# Fitting a helical minibinder to a PIN domain protein

The target is a PIN domain-containing protein from a Candidatus Woesearchaeota archaeon: MKYIIIDTNFLLIPAQFNVDIFSEIERIMEEPYELCIVDKTIDELDSLKIKASGKDKRAADLALQLIKAKKVKHLKTEKNLNTDKLIVKLAKSPDYIVATQDMDLKRILKENNVQIIILRQKKHLKLV

The starting design is a 64-residue minibinder: SRRRRRRRRRRLRRIRRSFRREYRRLVREARAAKRSGNSRQYYKLLRRIRSPIETFRLQMRVAQ

A model of the two together, with the target as the first chain:
Amino acid sequence: MKYIIIDTNFLLIPAQFNVDIFSEIERIMEEPYELCIVDKTIDELDSLKIKASGKDKRAADLALQLIKAKKVKHLKTEKNLNTDKLIVKLAKSPDYIVATQDMDLKRILKENNVQIIILRQKKHLKLV
Amino acid sequence: SRRRRRRRRRRLRRIRRSFRREYRRLVREARAAKRSGNSRQYYKLLRRIRSPIETFRLQMRVAQ
């Protein structure tokens, strides 16, 4: 069983690029998996929905509705868990995969042998 | 305003076009899998088809 943690910016992709990341995850995954977010992700999306306008507000709104519709699991974590602490936690278990577009996070995760999911060419996901 | 209505129409059109492209691709792949007797691929593709439909509904609602 694999656990795919989807970061906040990755959940904005459906609105930003008209890519169904959930269908793409089903395509690329060859093992049973569960989709997860950390509590921080909900807080970040709620903040974007309140503070932003136009397309950014719509992107956050769509992300929140997709989390609910796709029954994405909420991982109970400390709200103050920063990227470094998350990376240390993930490096302890090979069952975690991280879906992210953040270049610095990608580099750190790869250095720690954590599998990642990325968006290629604004169209397709790839497991690396 | 007229400018906002134009932007909304373009937004909705892009969402529809993207959905139709993905849906048609999945249907083509599913038909090919059924013809070749590849039942595992066929049922995997059927599961994948449900996701774009649900995502499209939500995209259209939010894009209004």

The site on the target includes a helix carrying Ser23, Glu26 and Arg27, another running from Arg58 to Lys70, and a loop holding Asn18 and Asp20. The binder lays its second helix across this surface, with the first alongside.

All structures and outcomes here are predictions, with no binding measurements behind them. In each round, a script makes substitutions in the current lead, which at first is the starting design. Target residues are always labelled as such, and all others belong to the binder.

## The second helix and its flanks

Round 1 tries I15W+E54I. Ile15 only grazes target Asn18, while Glu54 rests on target Ala69 and forms a salt bridge with target Lys70. The variant ranks far lower, with no reliable binding pose. Isoleucine cannot pair with a lysine's charge, and tryptophan may be too bulky, so either could be responsible.

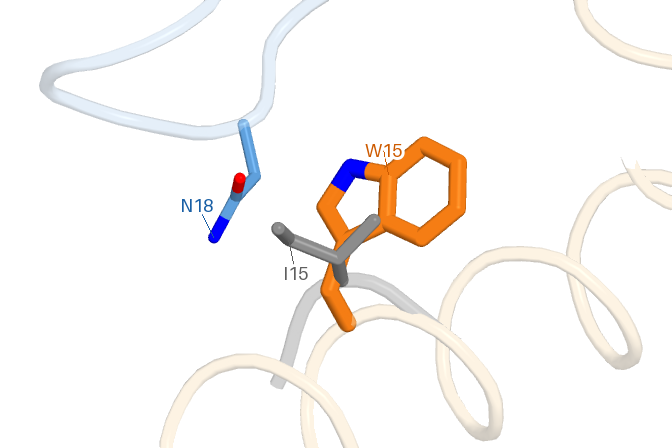
I15W near target Asn18, overlaid on the lead's pose, with the old side chain gray, the new one orange and target residues blue. Dashes in these pictures mark polar contacts in a single prediction; only those that persist from model to model count as bonds in the text.

R48S+L58F+Q59L follows in round 2. Arg48 lies against target Glu26 and Arg27, and Leu58 against target Gln65 and Leu66. Gln59 touches target Leu62 and hydrogen-bonds to target Asn18 and the backbone of target Pro14. Predicted affinity drops sharply, and the placement becomes uncertain. One plausible cost is that a leucine side chain cannot make Gln59's hydrogen bonds.

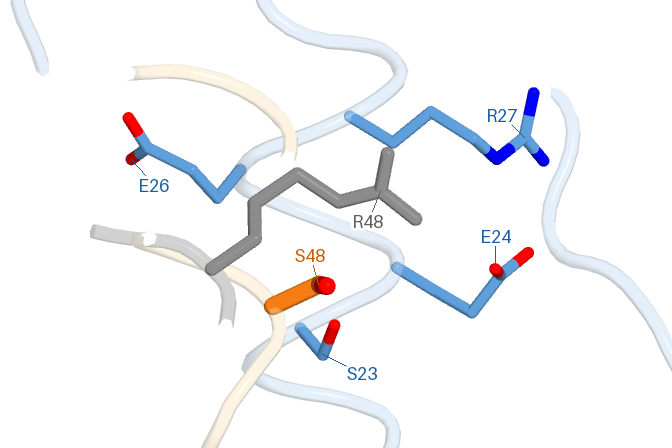
R48S overlaid beside target Ser23, Glu26 and Arg27.

Round 3 combines E22M+E54R+T55R. Glu22 sits near the like charge of target Glu24, Glu54 pairs with target Lys70, and Thr55 hydrogen-bonds to target Asp20 while touching target Leu66. This design ranks much lower and finds no convincing pose. Arginine at 54 would face a positive lysine, and at 55 it may crowd the space a small threonine fills.

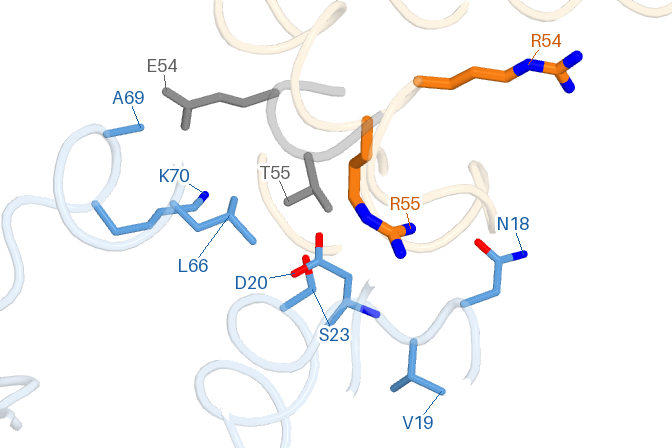
E54R and T55R with target Asp20, Leu66, Ala69 and Lys70.

In round 4, R11F+L58V replaces an arginine lying against the similarly charged target Arg58, and the leucine on target Gln65 and Leu66. The pair is expected to reduce affinity. Phe11 makes no lasting contact, although Val58 keeps the leucine's partners and adds target Leu62. Elsewhere, Ser18 and Gln59 lose their hydrogen bonds to the target backbone, which may outweigh any relief from repulsion.

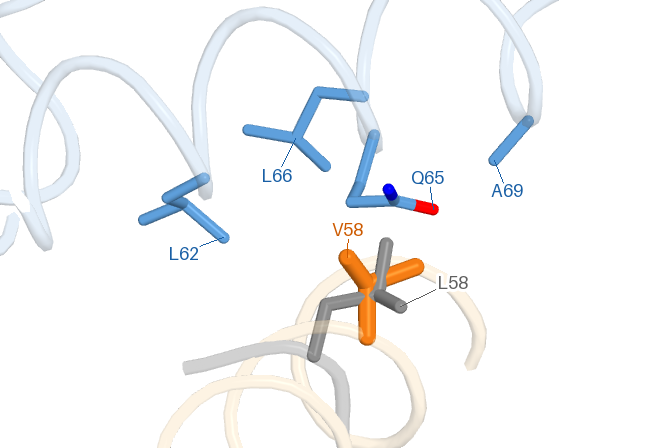
L58V among target Leu62, Gln65, Leu66 and Ala69.

Round 5 brings R11L+E54F+V62L. Arg11 touches target Arg58, Glu54 pairs with target Lys70, and Val62 nestles against target Arg58, Asp61 and Leu62. The result ranks far below the current lead, with no dependable pose. All the new side chains are hydrophobic, which may be a poor trade among so many charged neighbors.

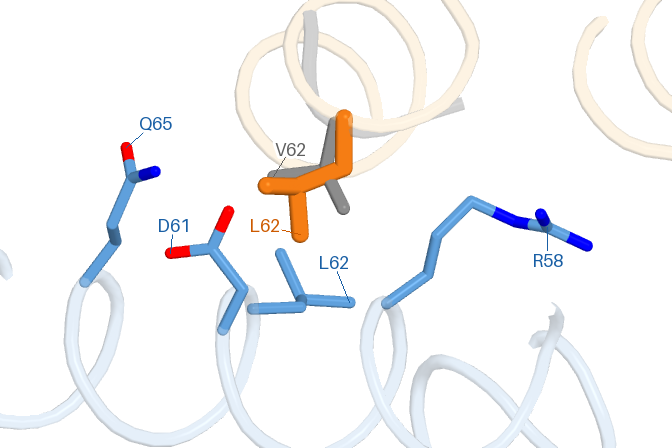
V62L overlaid near target Arg58, Asp61 and Leu62.

## Around target Ser23, Glu26 and Arg27

Round 6 tests K44E+R48Q+S51Y. Lys44 hydrogen-bonds to the backbone of target Met29, Arg48 leans on target Glu26 and Arg27, and Ser51 hydrogen-bonds to target Asp20, Ser23 and Lys70. A large loss of affinity is predicted, and the pose is unresolved. Tyrosine probably cannot fit where serine does, and glutamate cannot donate a hydrogen bond as lysine can.

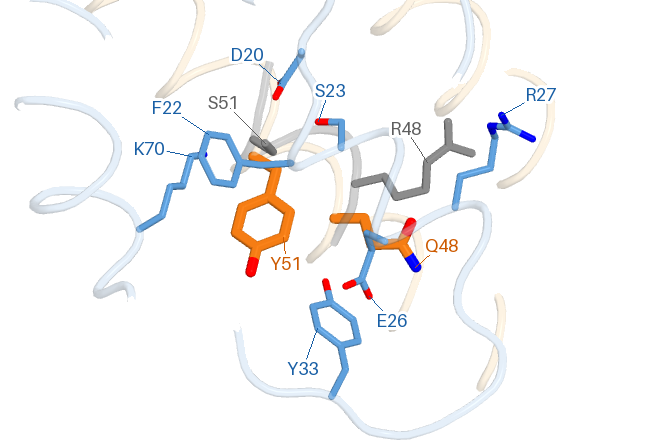
S51Y and R48Q with target Asp20, Ser23, Glu26, Arg27 and Lys70.

R48E+V62I, in round 7, changes the arginine beside target Glu26 and Arg27, and the valine on target Arg58, Asp61 and Leu62. It ranks far lower, and the binder cannot be placed reliably. Reversing the charge may simply exchange repulsion from target Arg27 for repulsion from target Glu26, though the larger isoleucine could also matter.

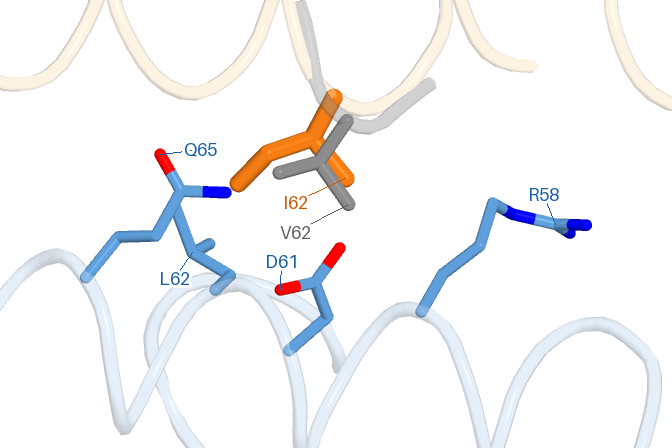
V62I overlaid next to target Arg58, Asp61 and Leu62.

Round 8 pairs I15F+R48Q, where Ile15 brushes target Asn18 and Arg48 contacts target Glu26 and Arg27. The change is expected to reduce affinity greatly. No trustworthy pose emerges to explain why, although an aromatic ring at 15 might crowd the interface's edge.

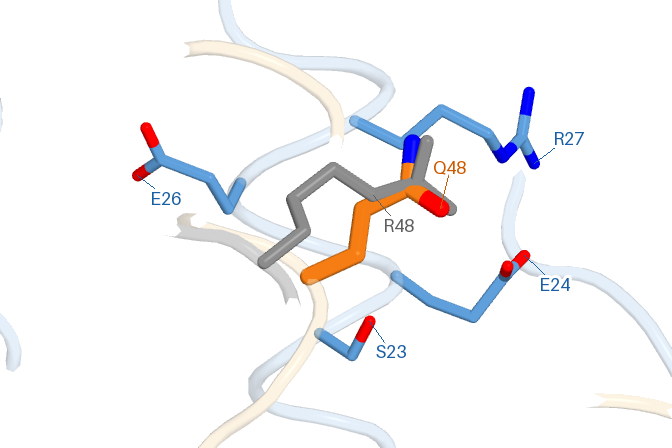
R48Q overlaid beside target Ser23, Glu24, Glu26 and Arg27.

Round 9 introduces R11E+R48D+P52T. The two arginines lie near target Arg58 and Arg27 respectively, and Pro52 touches target Ser23. This variant ranks much lower and has no settled pose. Complementary charges look attractive on paper, but Asp48 would also neighbor the acidic target Glu26.

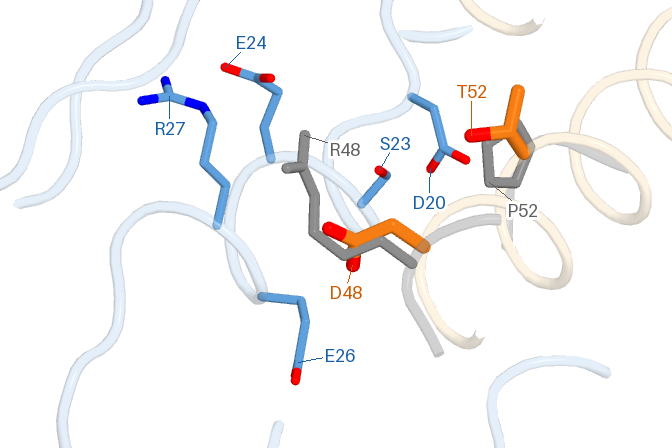
R48D and P52T overlaid near target Asp20, Ser23, Glu26 and Arg27.

## Target Asn18 and the helix carrying target Lys70

In round 10, K44Q+Q59T alters the lysine bonded to target Met29's backbone and the glutamine bonded to target Pro14 and Asn18. Modelled affinity falls steeply, leaving the pose in doubt. Both replacements are polar but shorter, so they may not reach the same partners.

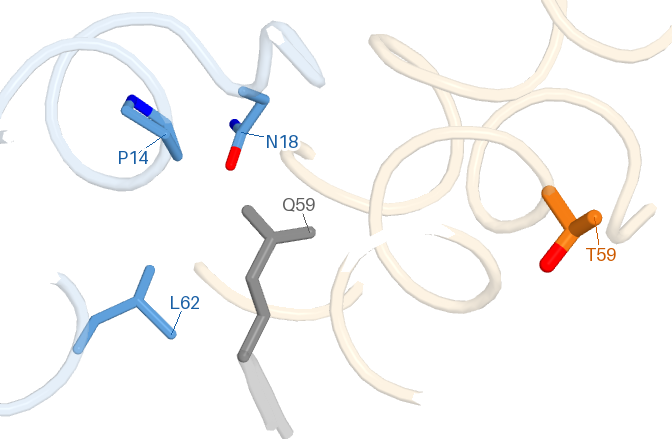
Q59T overlaid with target Pro14, Asn18 and Leu62.

Round 11 applies R14F+E54K+L58Q. Arg14 skims target Asn18, Glu54 pairs with target Lys70, and Leu58 covers target Gln65 and Leu66. The design ranks far lower, without a credible pose. Setting lysine against lysine and making a hydrophobic contact polar are both likely costs.

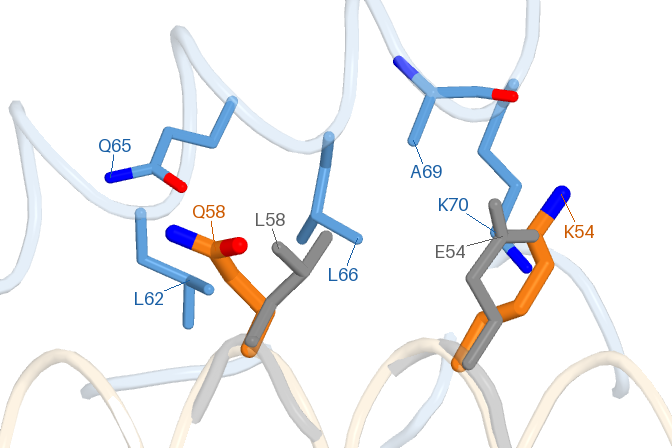
L58Q and E54K overlaid along target Gln65, Leu66, Ala69 and Lys70.

L26M+E54F+Q59E makes up round 12. Leu26 hardly reaches target Ser23, Glu54 has its salt bridge to target Lys70, and Gln59 bonds to target Pro14 and Asn18. These substitutions are expected to reduce affinity severely, and no clear pose remains. Phenylalanine cannot form the salt bridge, and glutamate lacks the amide that donates to a backbone carbonyl.

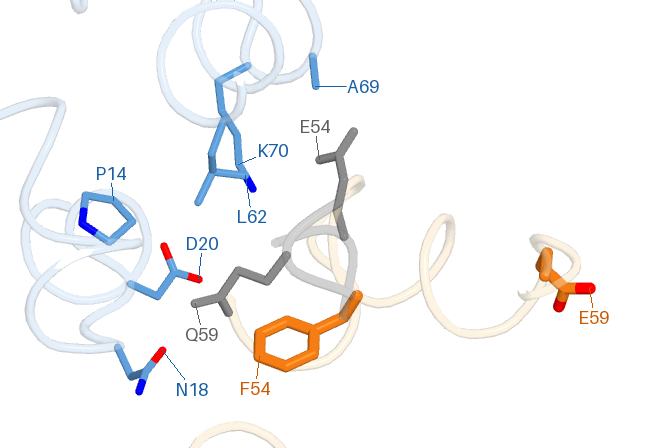
Q59E and E54F overlaid near target Pro14, Asn18, Ala69 and Lys70.

## The middle of the second helix

Round 13 tries Q41R+Y42E+R48Q. Neither Gln41 nor Tyr42 touches the target consistently, while Arg48 sits against target Glu26 and Arg27. The variant ranks higher and becomes the current lead, carrying all three substitutions forward. Gln48 rests on target Glu26 and hydrogen-bonds to it, while Arg41 and Glu42 stay out of contact. Glu22 gains a hydrogen bond to target Ser23 and Arg25 meets target Arg27, but Arg47 loses its salt bridge to target Glu26 and Ser51 its bond to target Asp20.

A neutral amide plausibly suits a spot between opposite charges. Yet R48Q also appears in rounds 6 and 8, which rank far lower, so its companions matter and it cannot take sole credit.

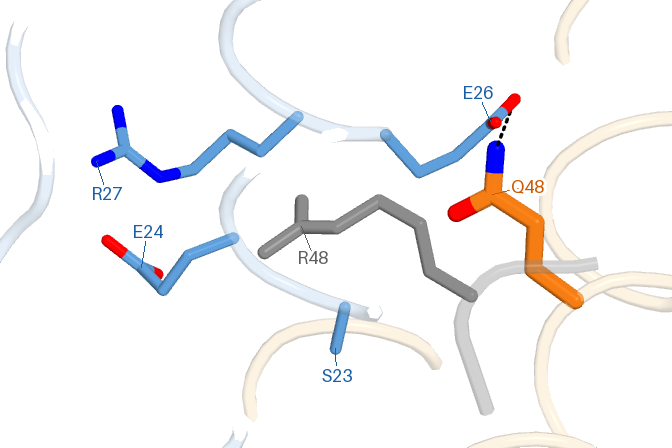
R48Q with target Ser23, Glu24, Glu26 and Arg27.

Round 14 makes I15Q+T55N+Q59M. Ile15 lightly touches target Asn18, Thr55 now hydrogen-bonds to target Asp20 and Lys70, and Gln59 bonds to target Pro14's backbone. It ranks far beneath the new lead, with an uncertain pose. Asparagine may not match threonine's geometry, and methionine gives up the amide at 59.

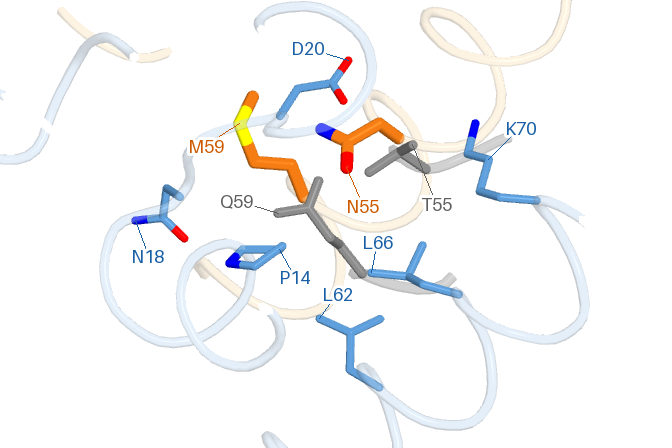
T55N and Q59M with target Pro14, Asp20, Leu66 and Lys70.

In round 15, E54M+T55H replaces neighbors that both engage target Lys70, with Thr55 also bonded to target Asp20. Predicted affinity is much reduced, and no firm placement is found. Losing the charge and the small hydroxyl together probably dismantles this polar network.

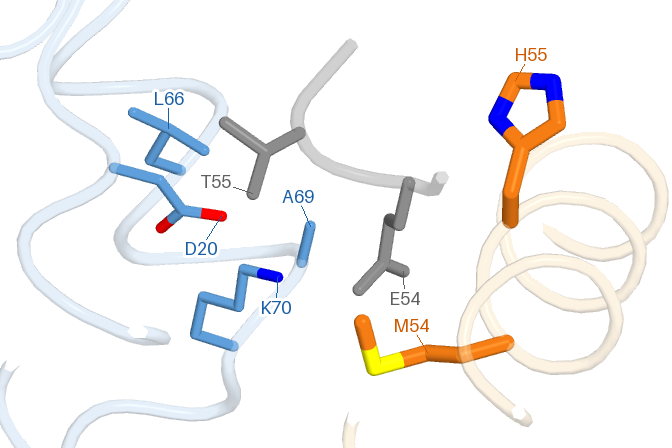
E54M and T55H overlaid near target Asp20, Leu66 and Lys70.

## Across target Leu62 and Asp20

Round 16 tests Q48M+V62F. Gln48 hydrogen-bonds to target Glu26, and Val62 touches target Arg58 and Leu62. The design ranks far lower. Met48 spreads across target Ser23, Glu26 and Arg27 without the hydrogen bond, while Phe62 lies on target Asp61, Leu62 and Gln65. Arg25 gains a salt bridge to target Glu24, but Ser18 loses its bond to target Asn18. Broader packing apparently does not make up for the lost hydrogen bonds.

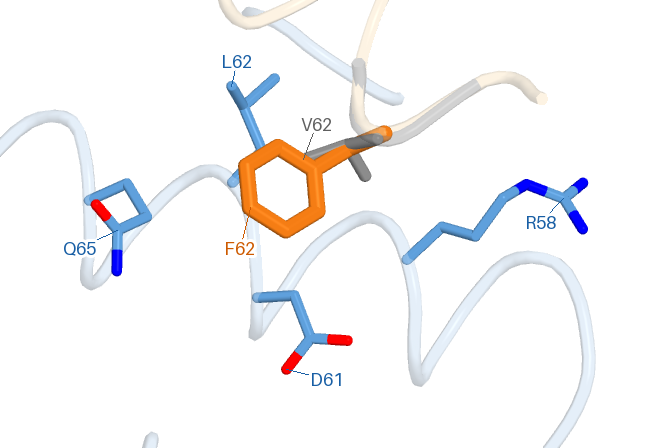
V62F against target Arg58, Asp61, Leu62 and Gln65.

I15M+E22K+L58A comes in round 17. Ile15 is at the fringe of target Asn18, Glu22 bonds to target Ser23 near target Glu24, and Leu58 lies on target Gln65 and Leu66. A large drop in affinity is expected, with no reliable pose. Alanine likely leaves the target leucine poorly covered, whatever Lys22 might gain in charge pairing.

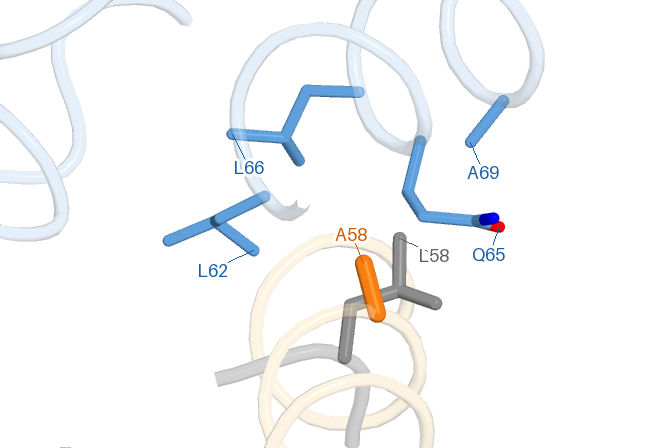
L58A beside target Leu62, Gln65 and Leu66.

Round 18 pairs E22A+Q59H, changing the glutamate bonded to target Ser23 and the glutamine that meets target Pro14 and Leu62. It ranks lower. Ala22 loses contact, but His59 keeps the glutamine's partners, touches target Ala15 and hydrogen-bonds to target Asn18. Phe19 also settles onto the target's loop. The cost may lie elsewhere, since Arg11 leaves target Arg58, Ser18 loses its bond to target Asn18, and Ser51's backbone releases target Lys70.

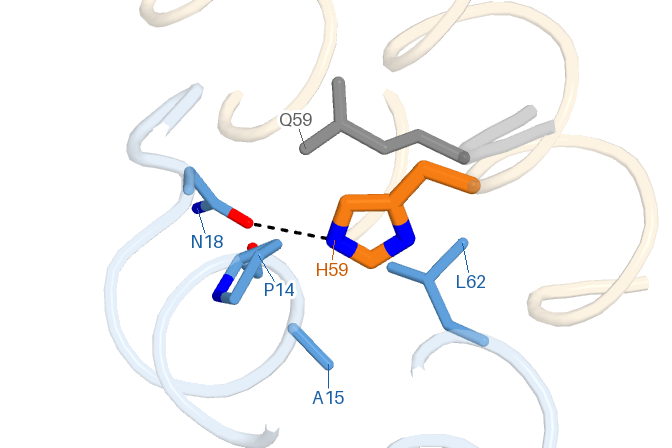
Q59H with target Pro14, Ala15, Asn18 and Leu62.

Round 19 tries S39T+P52N. Ser39 has no persistent target contact, and Pro52 now only grazes target Asp20. The pair is expected to enhance affinity greatly, and both substitutions are kept. Thr39 stays off the target, while the backbone of Asn52 hydrogen-bonds to target Asp20. Lys44 gains bonds to the backbone of target Glu26 and Met29, and Arg25 moves away from the like charge of target Arg27. Proline has no backbone NH, so replacing it plausibly frees a donor and regularizes the helix, though the two substitutions are never tested apart.

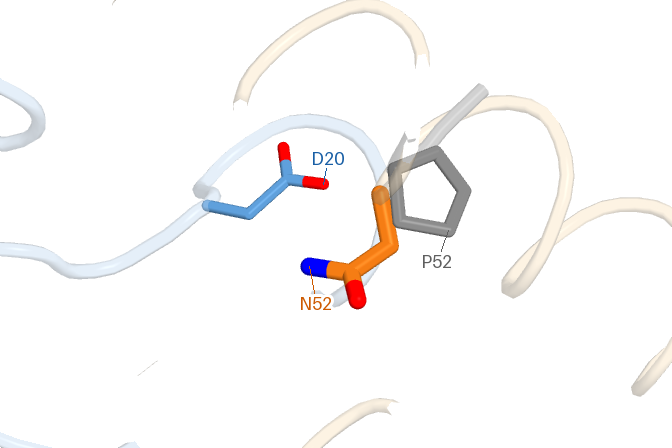
P52N beside target Asp20.

## What this target wants

The best design overall is Q41R+Y42E+R48Q+S39T+P52N, which ranks far higher than the start and has a confidently predicted interface: SRRRRRRRRRRLRRIRRSFRREYRRLVREARAAKRSGNTRREYKLLRQIRSNIETFRLQMRVAQ

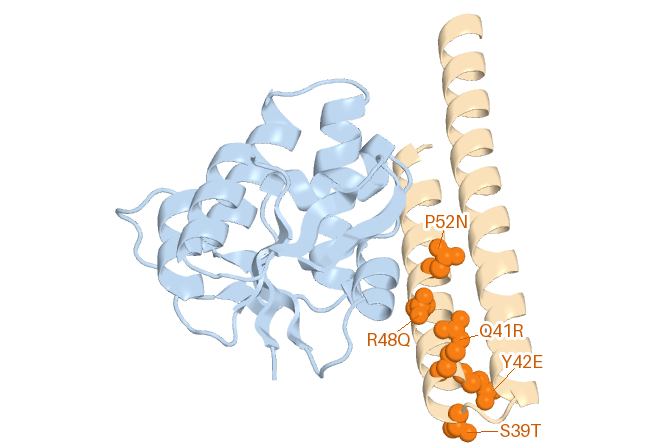
The final complex, with the target pale blue, the binder pale orange and the side chains that differ from the start as orange spheres.

The predictions favor a polar center on the second helix, although no substitution is tested alone. Small hydroxyl side chains at 51 and 55 bond to target Asp20 and Lys70, and glutamate at 54 pairs with that lysine. Asparagine at 52 reaches target Asp20 through its backbone, so the absence of proline may matter more than the side chain.

On one side, the favored design surrounds target Glu26 with positive Lys44 and Arg47 and neutral Gln48. On the other, Leu58 and Val62 provide modest hydrophobic packing, and Gln59 supplies hydrogen bonds to target Pro14 and Asn18. From the first helix, Ser18 bonds to target Asn18's backbone, a contact lost in each lower-ranked variant that keeps a clear pose.

The predictions argue against bulky residues at 15, 51, 55 and 62, acids at 48, and giving up Glu54, Leu58 or Gln59. Removing a like-charge pair is no guarantee of improvement either, since Arg11 and Glu22 both remain in the best design.